# Reading an antibody's interface with ferredoxin, mutant by mutant

The target is ferredoxin: MPYVITQACVDVMDKSCMEECPADCIYEGDRMLYIQPDECVECGRCEPVCPQISIFHHEDLPEEGRRFERINAEFFTLGLGGEPLGSPGGARKVGRVGHDHPEAVA

The starting antibody Fv, numbered sequentially along each chain: VH: QVQLVQSGAEVKKPGASVKVSCKASGYTFTNYWIHWVRQAPGQGLEWMGRINTGSGDTKYAPRLQDRVTMTRDTSTSTVYMELSSLRSEDTAVYYCARSEGFQGYYWGQGTTVTVSS VL: DVVMTQSPLSLPVTLGQPASISCKSSQSLLYNNGITFLNWFQQRPGQSPRRLIYWVSNRDSGVPDRFSGSGSGTDFTLKISRVEAEDVGVYYCMQASVDGNTFGQGTRLEIK

Backbone model:
């Protein structure tokens, strides 16, 4: 079960977590970042580097951020910008995706 | 185990500059922001800024932005805070601190800087 | 600049009784992502500060449940439901933003 990026990332997007992720599994939407849950290796390196405390292990999610476990996963499984992104195997080769999950930014 | 060891006490005259070092050990230096916080005698805490030790990106408190510079040397796992144009109100203990997300912070031992005319 | 104002600055409390500390900001701390970036710190005598609360009301790992935070916008409160001897120290609120952080002046809690 993965780490999860919550709404505290929306319009913050510090990106230190992307630099620390050994699996390169943190993908850039327009207004927040998303962790691909199947690529995450649960190493925890991303969590402490966020200056706004936006990232949690799924078991540690605060109540107001609970829905983001689903939102992070759905960013990859829904065809939000066409074909579902799925599990590309690396965020650097994908770059900025060009959209957000609609519930993350509503 | 995580340690942050700071340089020794400094005595400076008004108008001078001071550069305090904070050497990190016991963890991967580039994975964490380092914050600088100071505490004047008998006063509360004042956040001065933070540095991403991996990228070198900084964010400074607006009141200090014109006078503070934070840098790091990844080869020695050391961060530096330089404060220029010192005034008597800059007399304080200066701390470096590493955040641990929601688990808190590790703090250096503090460096006393005294500014006296 | 955001100014953080705490009251009271000195708070003598009897062991086992509740304590309440107020913190006011000069501007709303509610960010456009729906998070209010307000934290609480505890500094015990002779020790480094420890964060207790993030996002107004969420306790950091290992913080006893007798500590609770509340508030919104510009007005915030830290409560200790039953003060213990280990709670002696100075308590700070802190706003945290992408543009930087600001501490309040601190509230000294003492056992009377």
């Amino acid at each position: 079960m993965p780490y999860v990026i919550t709404q505290a990332c929306v319009d913050v997007m510090d990106k230190s977590c992307m630099e620390e992720c050994p699996a390169d599994c943190i993908y850039e939407g327009d207004r927040m970042l998303y962790i691909q849950p199947d690529e995450c290796v649960e190493c925890g390196r991303c969590e402490p580097v966020c200056p706004q405390i936006s990232i949690f292990h799924h078991e540690d999610l605060p109540e107001e951020g609970r829905r983001f476990e689903r939102i992070n996963a759905e960013f990859f499984t829904l065809g939000l910008g066409g074909e579902p992104l799925g599990s590309p195997g690396g965020a650097r080769k994908v770059g900025r995706v060009g959209h957000d999950h609609p519930e993350a930014v509503a | 185990q995580v340690q942050l060891v700071q340089s020794g006490a400094e005595v400076k005259k008004p108008g001078a500059s001071v550069k305090v070092s904070c050497k990190a050990s016991g963890y991967t230096f580039t994975n964490y922001w380092i914050h600088w916080v100071r505490q004047a005698p008998g006063q509360g805490l004042e956040w001065m800024g933070r540095i991403n030790t991996g990228s070198g990106d900084t964010k400074y408190a607006p009141r200090l932005q014109d006078r503070v510079t934070m840098t790091r040397d990844t080869s020695t796992s050391t961060v530096y805070m330089e404060l220029s144009s010192l005034r008597s109100e800059d007399t304080a203990v200066y701390y470096c601190a590493r955040s641990e997300g929601f688990q808190g912070y590790y703090w250096g031992q503090g460096t006393t800087v005294t500014v006296s005319s | 600049d955001v100014v953080m104002t705490q009251s009271p600055l000195s708070l003598p409390v009897t062991l086992g009784q509740p304590a309440s500390i107020s913190c006011k900001s000069s501007q709303s701390l509610l960010y456009n992502n729906g998070i209010t970036f307000l934290n609480w710190f505890q500094q015990r005598p002779g020790q480094s500060p420890r964060r207790l609360i993030y996002w107004v009301s969420n306790r950091d790992s290992g913080v006893p449940d007798r500590f609770s935070g509340s508030g919104s916008g510009t007005d915030f409160t830290l409560k200790i439901s039953r003060v213990e001897a280990e709670d002696v120290g100075v308590y700070y609120c802190m706003q945290a933003s992408v543009d930087g952080n600001t501490f309040g002046q601190g509230t000294r809690l003492e056992i009377k």

Every structure and binding effect here is a computed best guess, and none has been measured.

## 1. Heavy F102V

Q: How does heavy F102V affect binding?

A: Predicted binding is about the same, so the starting design remains the incumbent. In CDR-H3, heavy F102 rests against target E47, F56 and D60, and its backbone hydrogen-bonds to E47. The smaller valine keeps only target F56, and heavy W33 loses its hydrogen bond to target S16. Apparently a modest hydrophobic contact is enough here.

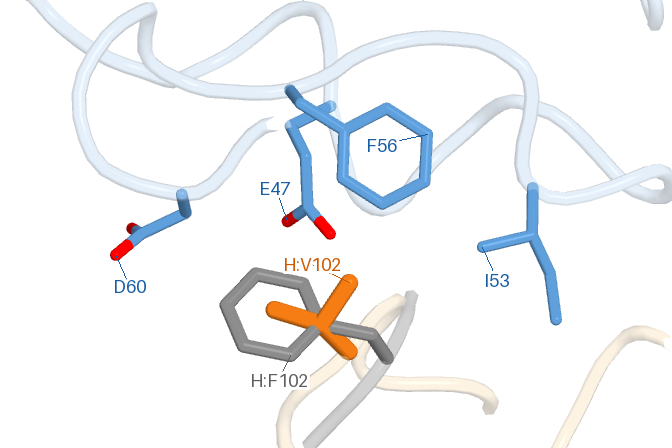
Heavy F102V, old side chain gray and new orange, with target E47, F56 and D60 in blue. Throughout, dashed lines are the polar contacts of just the one model drawn; the description keeps to bonds found in a majority of the models.

## 2. Light N32G

Q: Could light N32G weaken the interaction?

A: Yes, it is predicted to weaken it greatly. Light N32, in CDR-L1, hydrogen-bonds to target D11, and the mutant has no reliable pose. Glycine removes the bonding amide and makes the backbone more flexible, either of which could unsettle this loop.

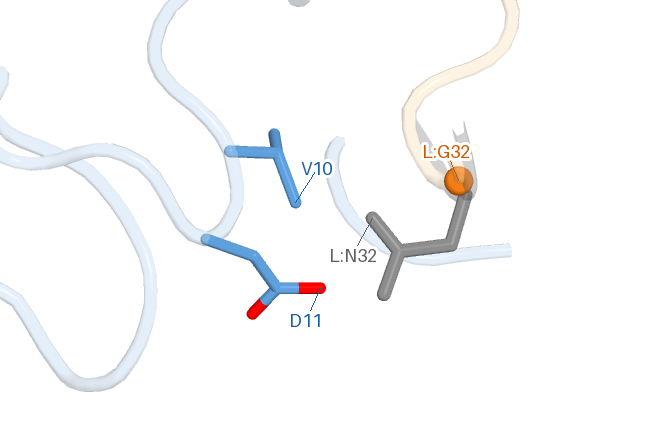
Light N32G beside target V10 and D11.

## 3. Light F37S

Q: Could light F37S cost the binder some of its grip?

A: Yes, the modelled grip loosens sharply. The ring of light F37, also in CDR-L1, lies against target A8 and Q52. No convincing complex emerges with serine, which is probably too small and polar to fill that space.

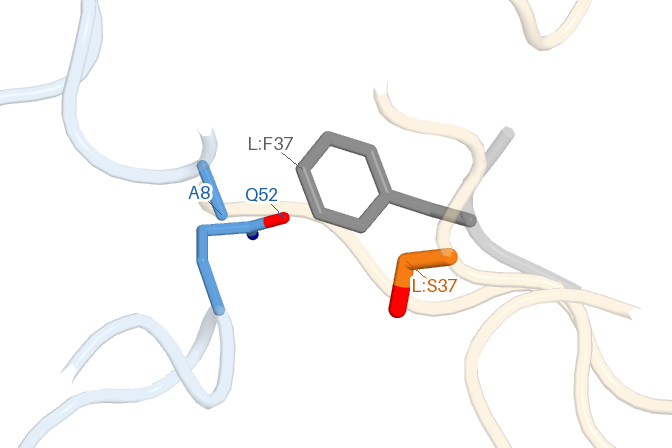
Light F37S with target A8 and Q52.

## 4. Heavy F102R/light I35L

Q: Is heavy F102R/light I35L bad news for binding?

A: Yes, predicted binding suffers badly. Arginine puts a flexible, charged side chain where a ring meets target E47, F56 and D60. Leucine shifts the branching of a CDR-L1 residue that fits against target Q7 and A8. The nearby acids might seem to welcome arginine, but the mutant cannot be placed with confidence, and neither replacement can be blamed alone.

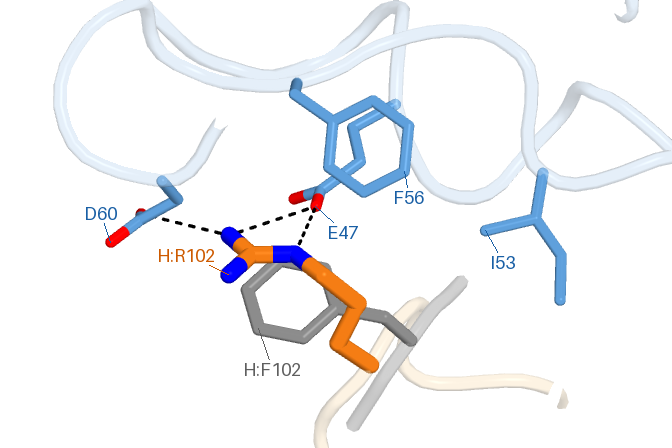
Heavy F102R near target E47, F56 and D60.

## 5. Light W55L/V98G

Q: Better, worse or a tie for light W55L/V98G?

A: Far worse, by prediction. Light W55 in CDR-L2 spans target A8, F56, P62 and E64, while light V98 in CDR-L3 touches target V12. Both replacements shrink a side chain, so lost packing is a plausible cause, though the pose is uncertain and their effects cannot be separated.

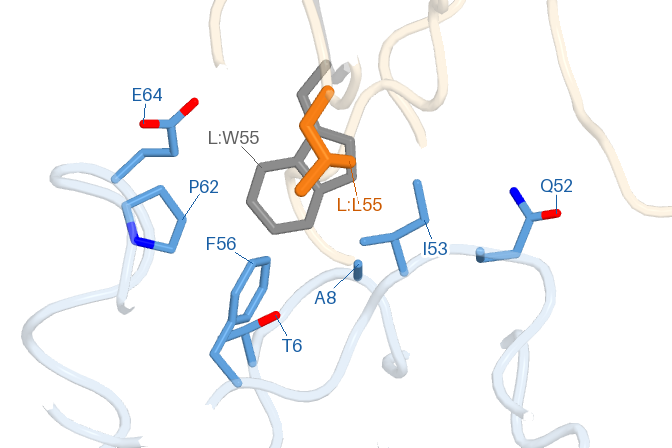
Light W55L, laid onto the earlier design's pose, with target A8, F56, P62 and E64.

## 6. Light Y31F

Q: What does light Y31F do to binding?

A: It impairs predicted binding. Light Y31 in CDR-L1 leans on target D11 and hydrogen-bonds to its backbone. Phenylalanine touches target D11 and V12 but lacks the hydroxyl for that bond. The backbone bond from heavy F102 to target E47 also disappears. The ring alone seems to do only part of tyrosine's job.

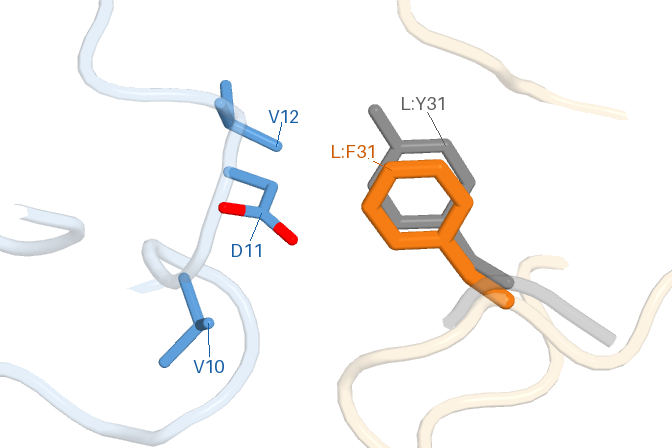
Light Y31F alongside target V10, D11 and V12.

## 7. Heavy S55G

Q: Might heavy S55G weaken the interaction?

A: Yes, a weaker interaction is expected. Neither serine nor glycine at this CDR-H2 position keeps a consistent contact with ferredoxin, so the contacts do not explain the result. Extra loop flexibility is one possibility.

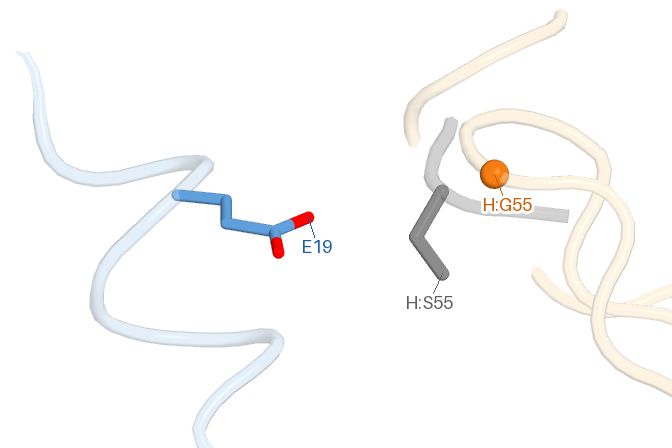
Heavy S55G shown with target E19.

## 8. Light Y31R

Q: Does light Y31R loosen the binder's grip?

A: Yes, the computed grip is much looser. Arginine might look like a natural partner for acidic target D11, but tyrosine engages that residue through packing and a bond to its backbone. The mutant finds no dependable pose, suggesting that opposite charge cannot substitute for that fit.

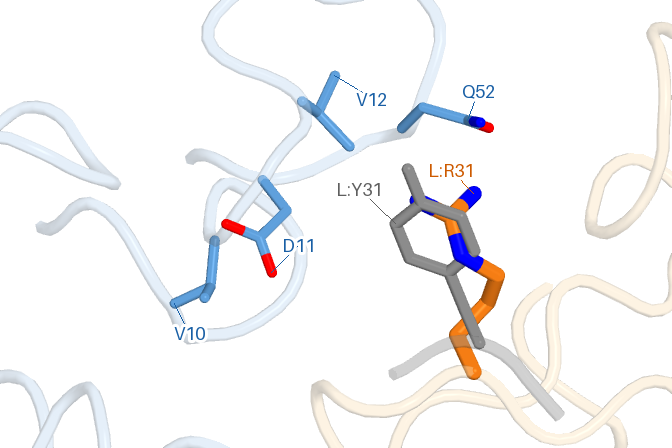
Light Y31R near target D11, V12 and Q52.

## 9. Heavy F102Y

Q: Frankly, is heavy F102Y bad news?

A: No, good news: predicted binding rises, and this mutant becomes the incumbent. Tyrosine preserves the packing against target E47, F56 and D60 and the backbone bond to E47. It adds a hydrogen bond to target D60, whose carboxylate suits a hydroxyl donor. That gain may outweigh the loss of the bond between heavy W33 and target S16.

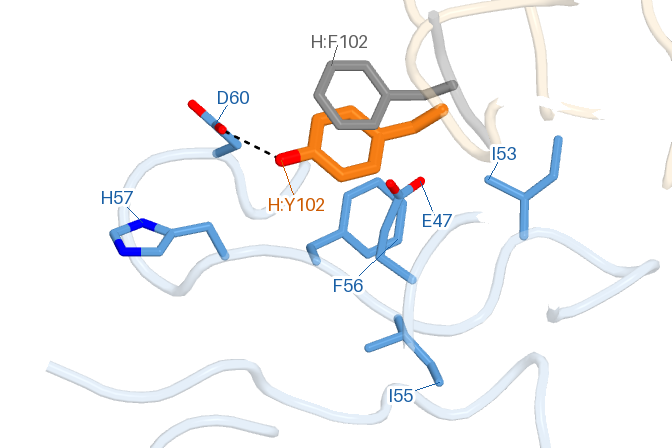
Heavy F102Y among target E47, F56 and D60.

## 10. Heavy S99M

Q: Is heavy S99M better, worse or a tie?

A: Better, as modelled, so the incumbent now carries heavy S99M/F102Y. The CDR-H3 serine only grazes target P48, and methionine makes no lasting target contact. Heavy Y102 even loses its bonds to target E47 and D60, along with its D60 packing. The contacts do not account for the gain, although methionine might support the loop from within the antibody.

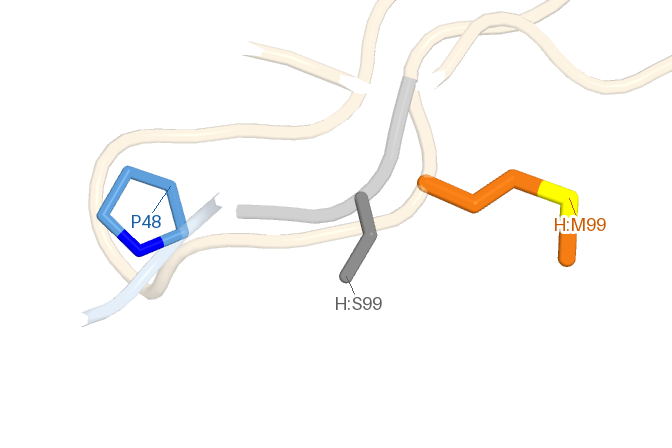
Heavy S99M shown with target P48.

## 11. Heavy G54I/D57F

Q: How does binding fare with heavy G54I/D57F?

A: It is predicted to be severely impaired. Neither CDR-H2 residue consistently touches ferredoxin in the incumbent, and the mutant's placement is unreliable, so contacts offer no explanation. The loop may need glycine's backbone freedom, or it may have no room for bulky hydrophobic groups.

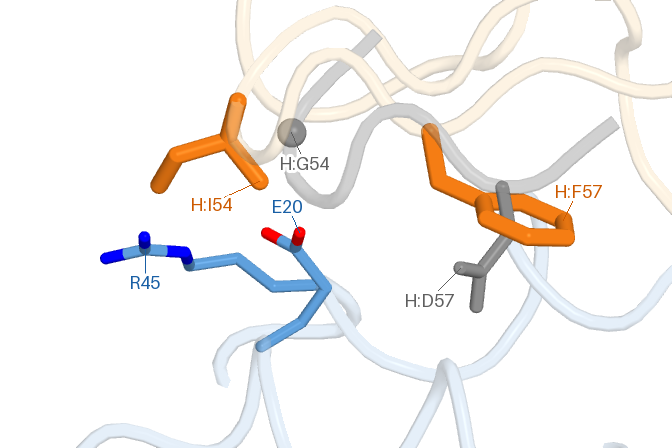
Heavy G54I/D57F with target E20 and R45.

## 12. Heavy N31F/E100I

Q: Could heavy N31F/E100I weaken the interaction?

A: Yes, it is expected to weaken it considerably. In the incumbent, heavy N31 of CDR-H1 contacts target R45 and hydrogen-bonds to its backbone, while heavy E100 of CDR-H3 sits against target P48. Neither new side chain can form hydrogen bonds, which may matter, but with two replacements and no trustworthy pose the cause stays open.

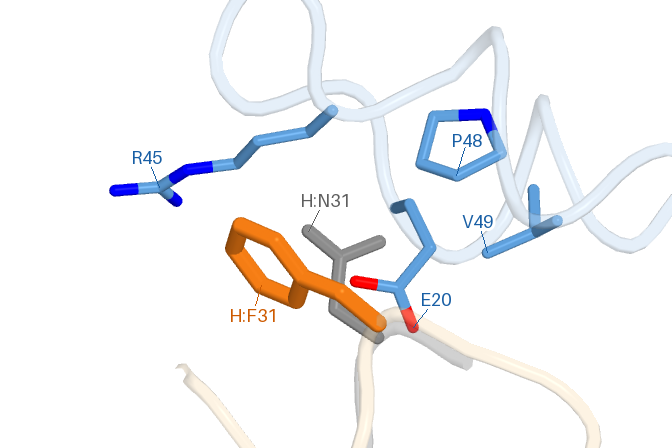
Heavy N31F near target E20, R45 and P48.

## 13. Light Y31D/A96S

Q: Could light Y31D/A96S cost the antibody some grip?

A: Yes, its predicted grip drops steeply, and no clear pose emerges. Light Y31 now covers target D11 and V12 while bonding to the D11 backbone. Aspartate removes that ring and brings a negative charge toward another. Light A96 in CDR-L3 bonds to target Q52 through its own backbone, which serine could in principle still do. This pair alone cannot apportion the damage.

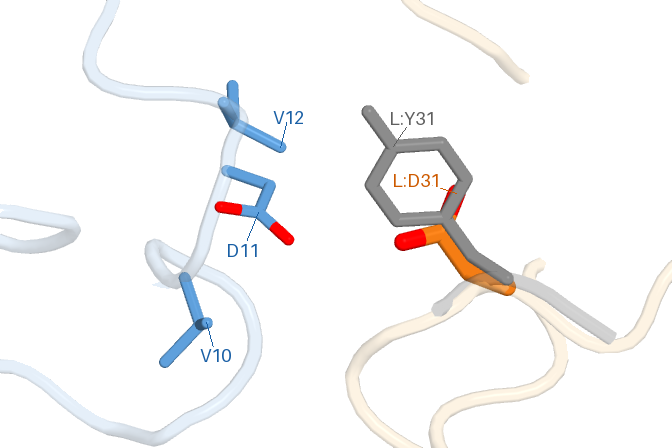
Light Y31D beside target V10, D11 and V12.

## 14. Light Y31D

Q: Is light Y31D on its own bad news?

A: Yes, computed binding suffers heavily even without light A96S. Aspartate holds no steady contact where tyrosine engages target D11 and V12, probably because it is short and repelled by D11. Light Y54 also loses touch with target I53. Heavy Y102 regains its bonds to target E47 and D60 and its D60 packing, but these do not rescue the mutant.

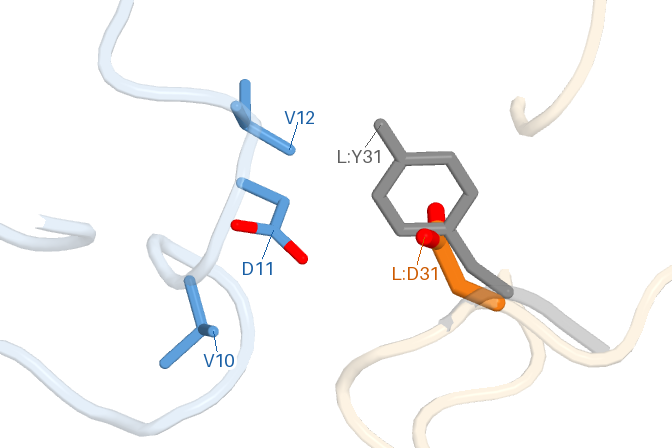
Light Y31D with target V10, D11 and V12.

## 15. Heavy Y102F/light I35F

Q: Which tag fits heavy Y102F/light I35F: better, worse or tie?

A: Worse, by a wide predicted margin. Heavy Y102, which contacts target E47 in the incumbent, returns to its starting identity. Light I35, tucked against target Q7 and A8, gives way to a larger, rigid ring. Crowding there is a reasonable suspicion, but the mutant has no reliable pose to confirm it.

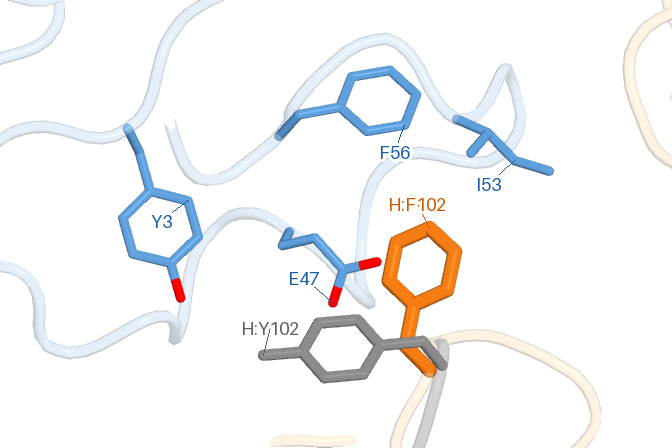
Heavy Y102F near target E47, I53 and F56.

## 16. Heavy W33Y/light Y54M

Q: What is the binding outcome of heavy W33Y/light Y54M?

A: Modelled binding is greatly impaired. Heavy W33 in CDR-H1 lies against target V49 and P51 and hydrogen-bonds to the V49 backbone. Light Y54, a framework residue, meets target I53 and F56. Tyrosine would reposition the first site's hydrogen-bond donor, and methionine removes the second's flat ring. Either could explain why no convincing complex forms.

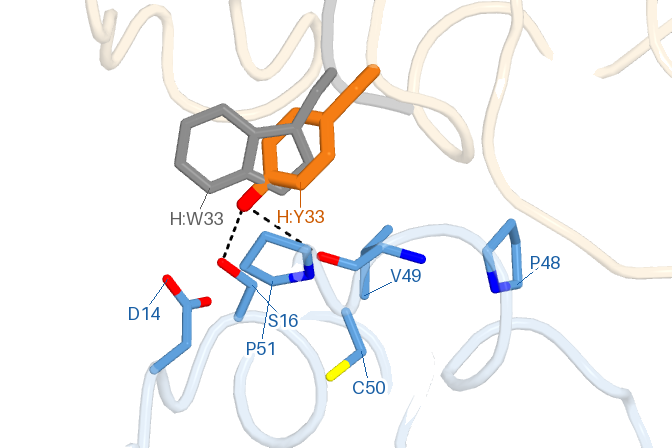
Heavy W33Y with target S16, V49 and P51.

## 17. Heavy N31H/Y102F

Q: Could heavy N31H/Y102F weaken the interaction?

A: Unlikely; it is predicted to strengthen it, and this mutant becomes the incumbent. Like asparagine, heavy H31 touches and hydrogen-bonds to target R45, but it also reaches target E20. Heavy F102 keeps target E47 and adds hydrophobic contacts with target I53 and F56. Broader packing at either site may explain the gain, which comes even though heavy D57 now sits near the like-charged target E19.

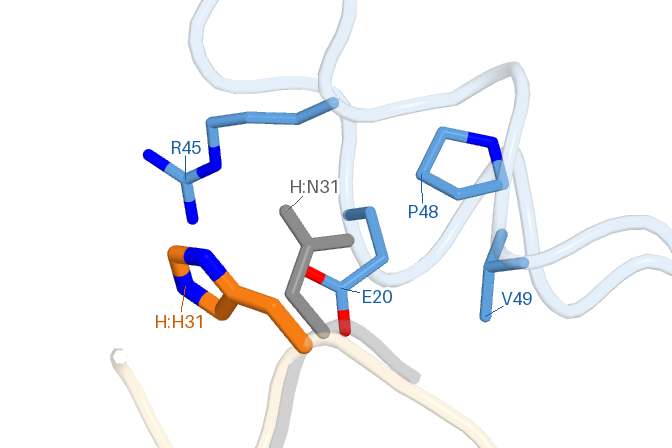
Heavy N31H beside target E20, R45 and P48.

## The best design

The last incumbent is the best overall and is predicted to bind far better than the start. It carries heavy N31H/S99M, with heavy position 102 back at phenylalanine.

Its sequence: VH: QVQLVQSGAEVKKPGASVKVSCKASGYTFTHYWIHWVRQAPGQGLEWMGRINTGSGDTKYAPRLQDRVTMTRDTSTSTVYMELSSLRSEDTAVYYCARMEGFQGYYWGQGTTVTVSS VL: DVVMTQSPLSLPVTLGQPASISCKSSQSLLYNNGITFLNWFQQRPGQSPRRLIYWVSNRDSGVPDRFSGSGSGTDFTLKISRVEAEDVGVYYCMQASVDGNTFGQGTRLEIK

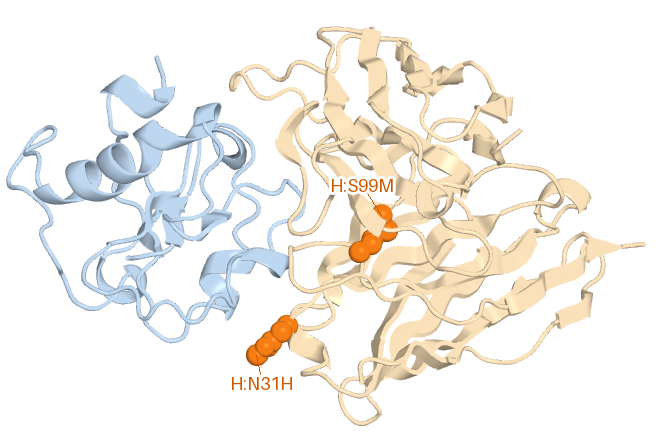
The final complex, with ferredoxin pale blue, the antibody pale orange and the side chains that differ from the start as orange spheres.

## What ferredoxin wants from a binder

The predictions favor keeping CDR-L1 intact against target Q7 to V12. Light position 31 prefers tyrosine's ring plus hydroxyl: phenylalanine does worse, and arginine and aspartate much worse. Light N32 supplies an amide for target D11, and light F37 a ring for target A8 and Q52. Light N33, never replaced, bonds to the target backbone along this stretch.

Light I35, Y54, W55 and V98 and heavy W33 provide aliphatic and aromatic packing that also looks worth keeping, though the evidence comes only from paired replacements.

The predicted gains lie in the heavy chain. Position 102 accepts phenylalanine, tyrosine or valine, all uncharged and able to pack near target F56. Methionine is favored over serine at position 99, for reasons the contacts do not reveal. Histidine at position 31 offers a polar ring to target E20 and R45, though its contribution is not isolated.

The predictions argue against shrinking the light chain's contact residues, putting glycine at light 32 or heavy 55, making heavy 54 and 57 both bulky and hydrophobic, and adding a positive charge merely because a target acid is nearby.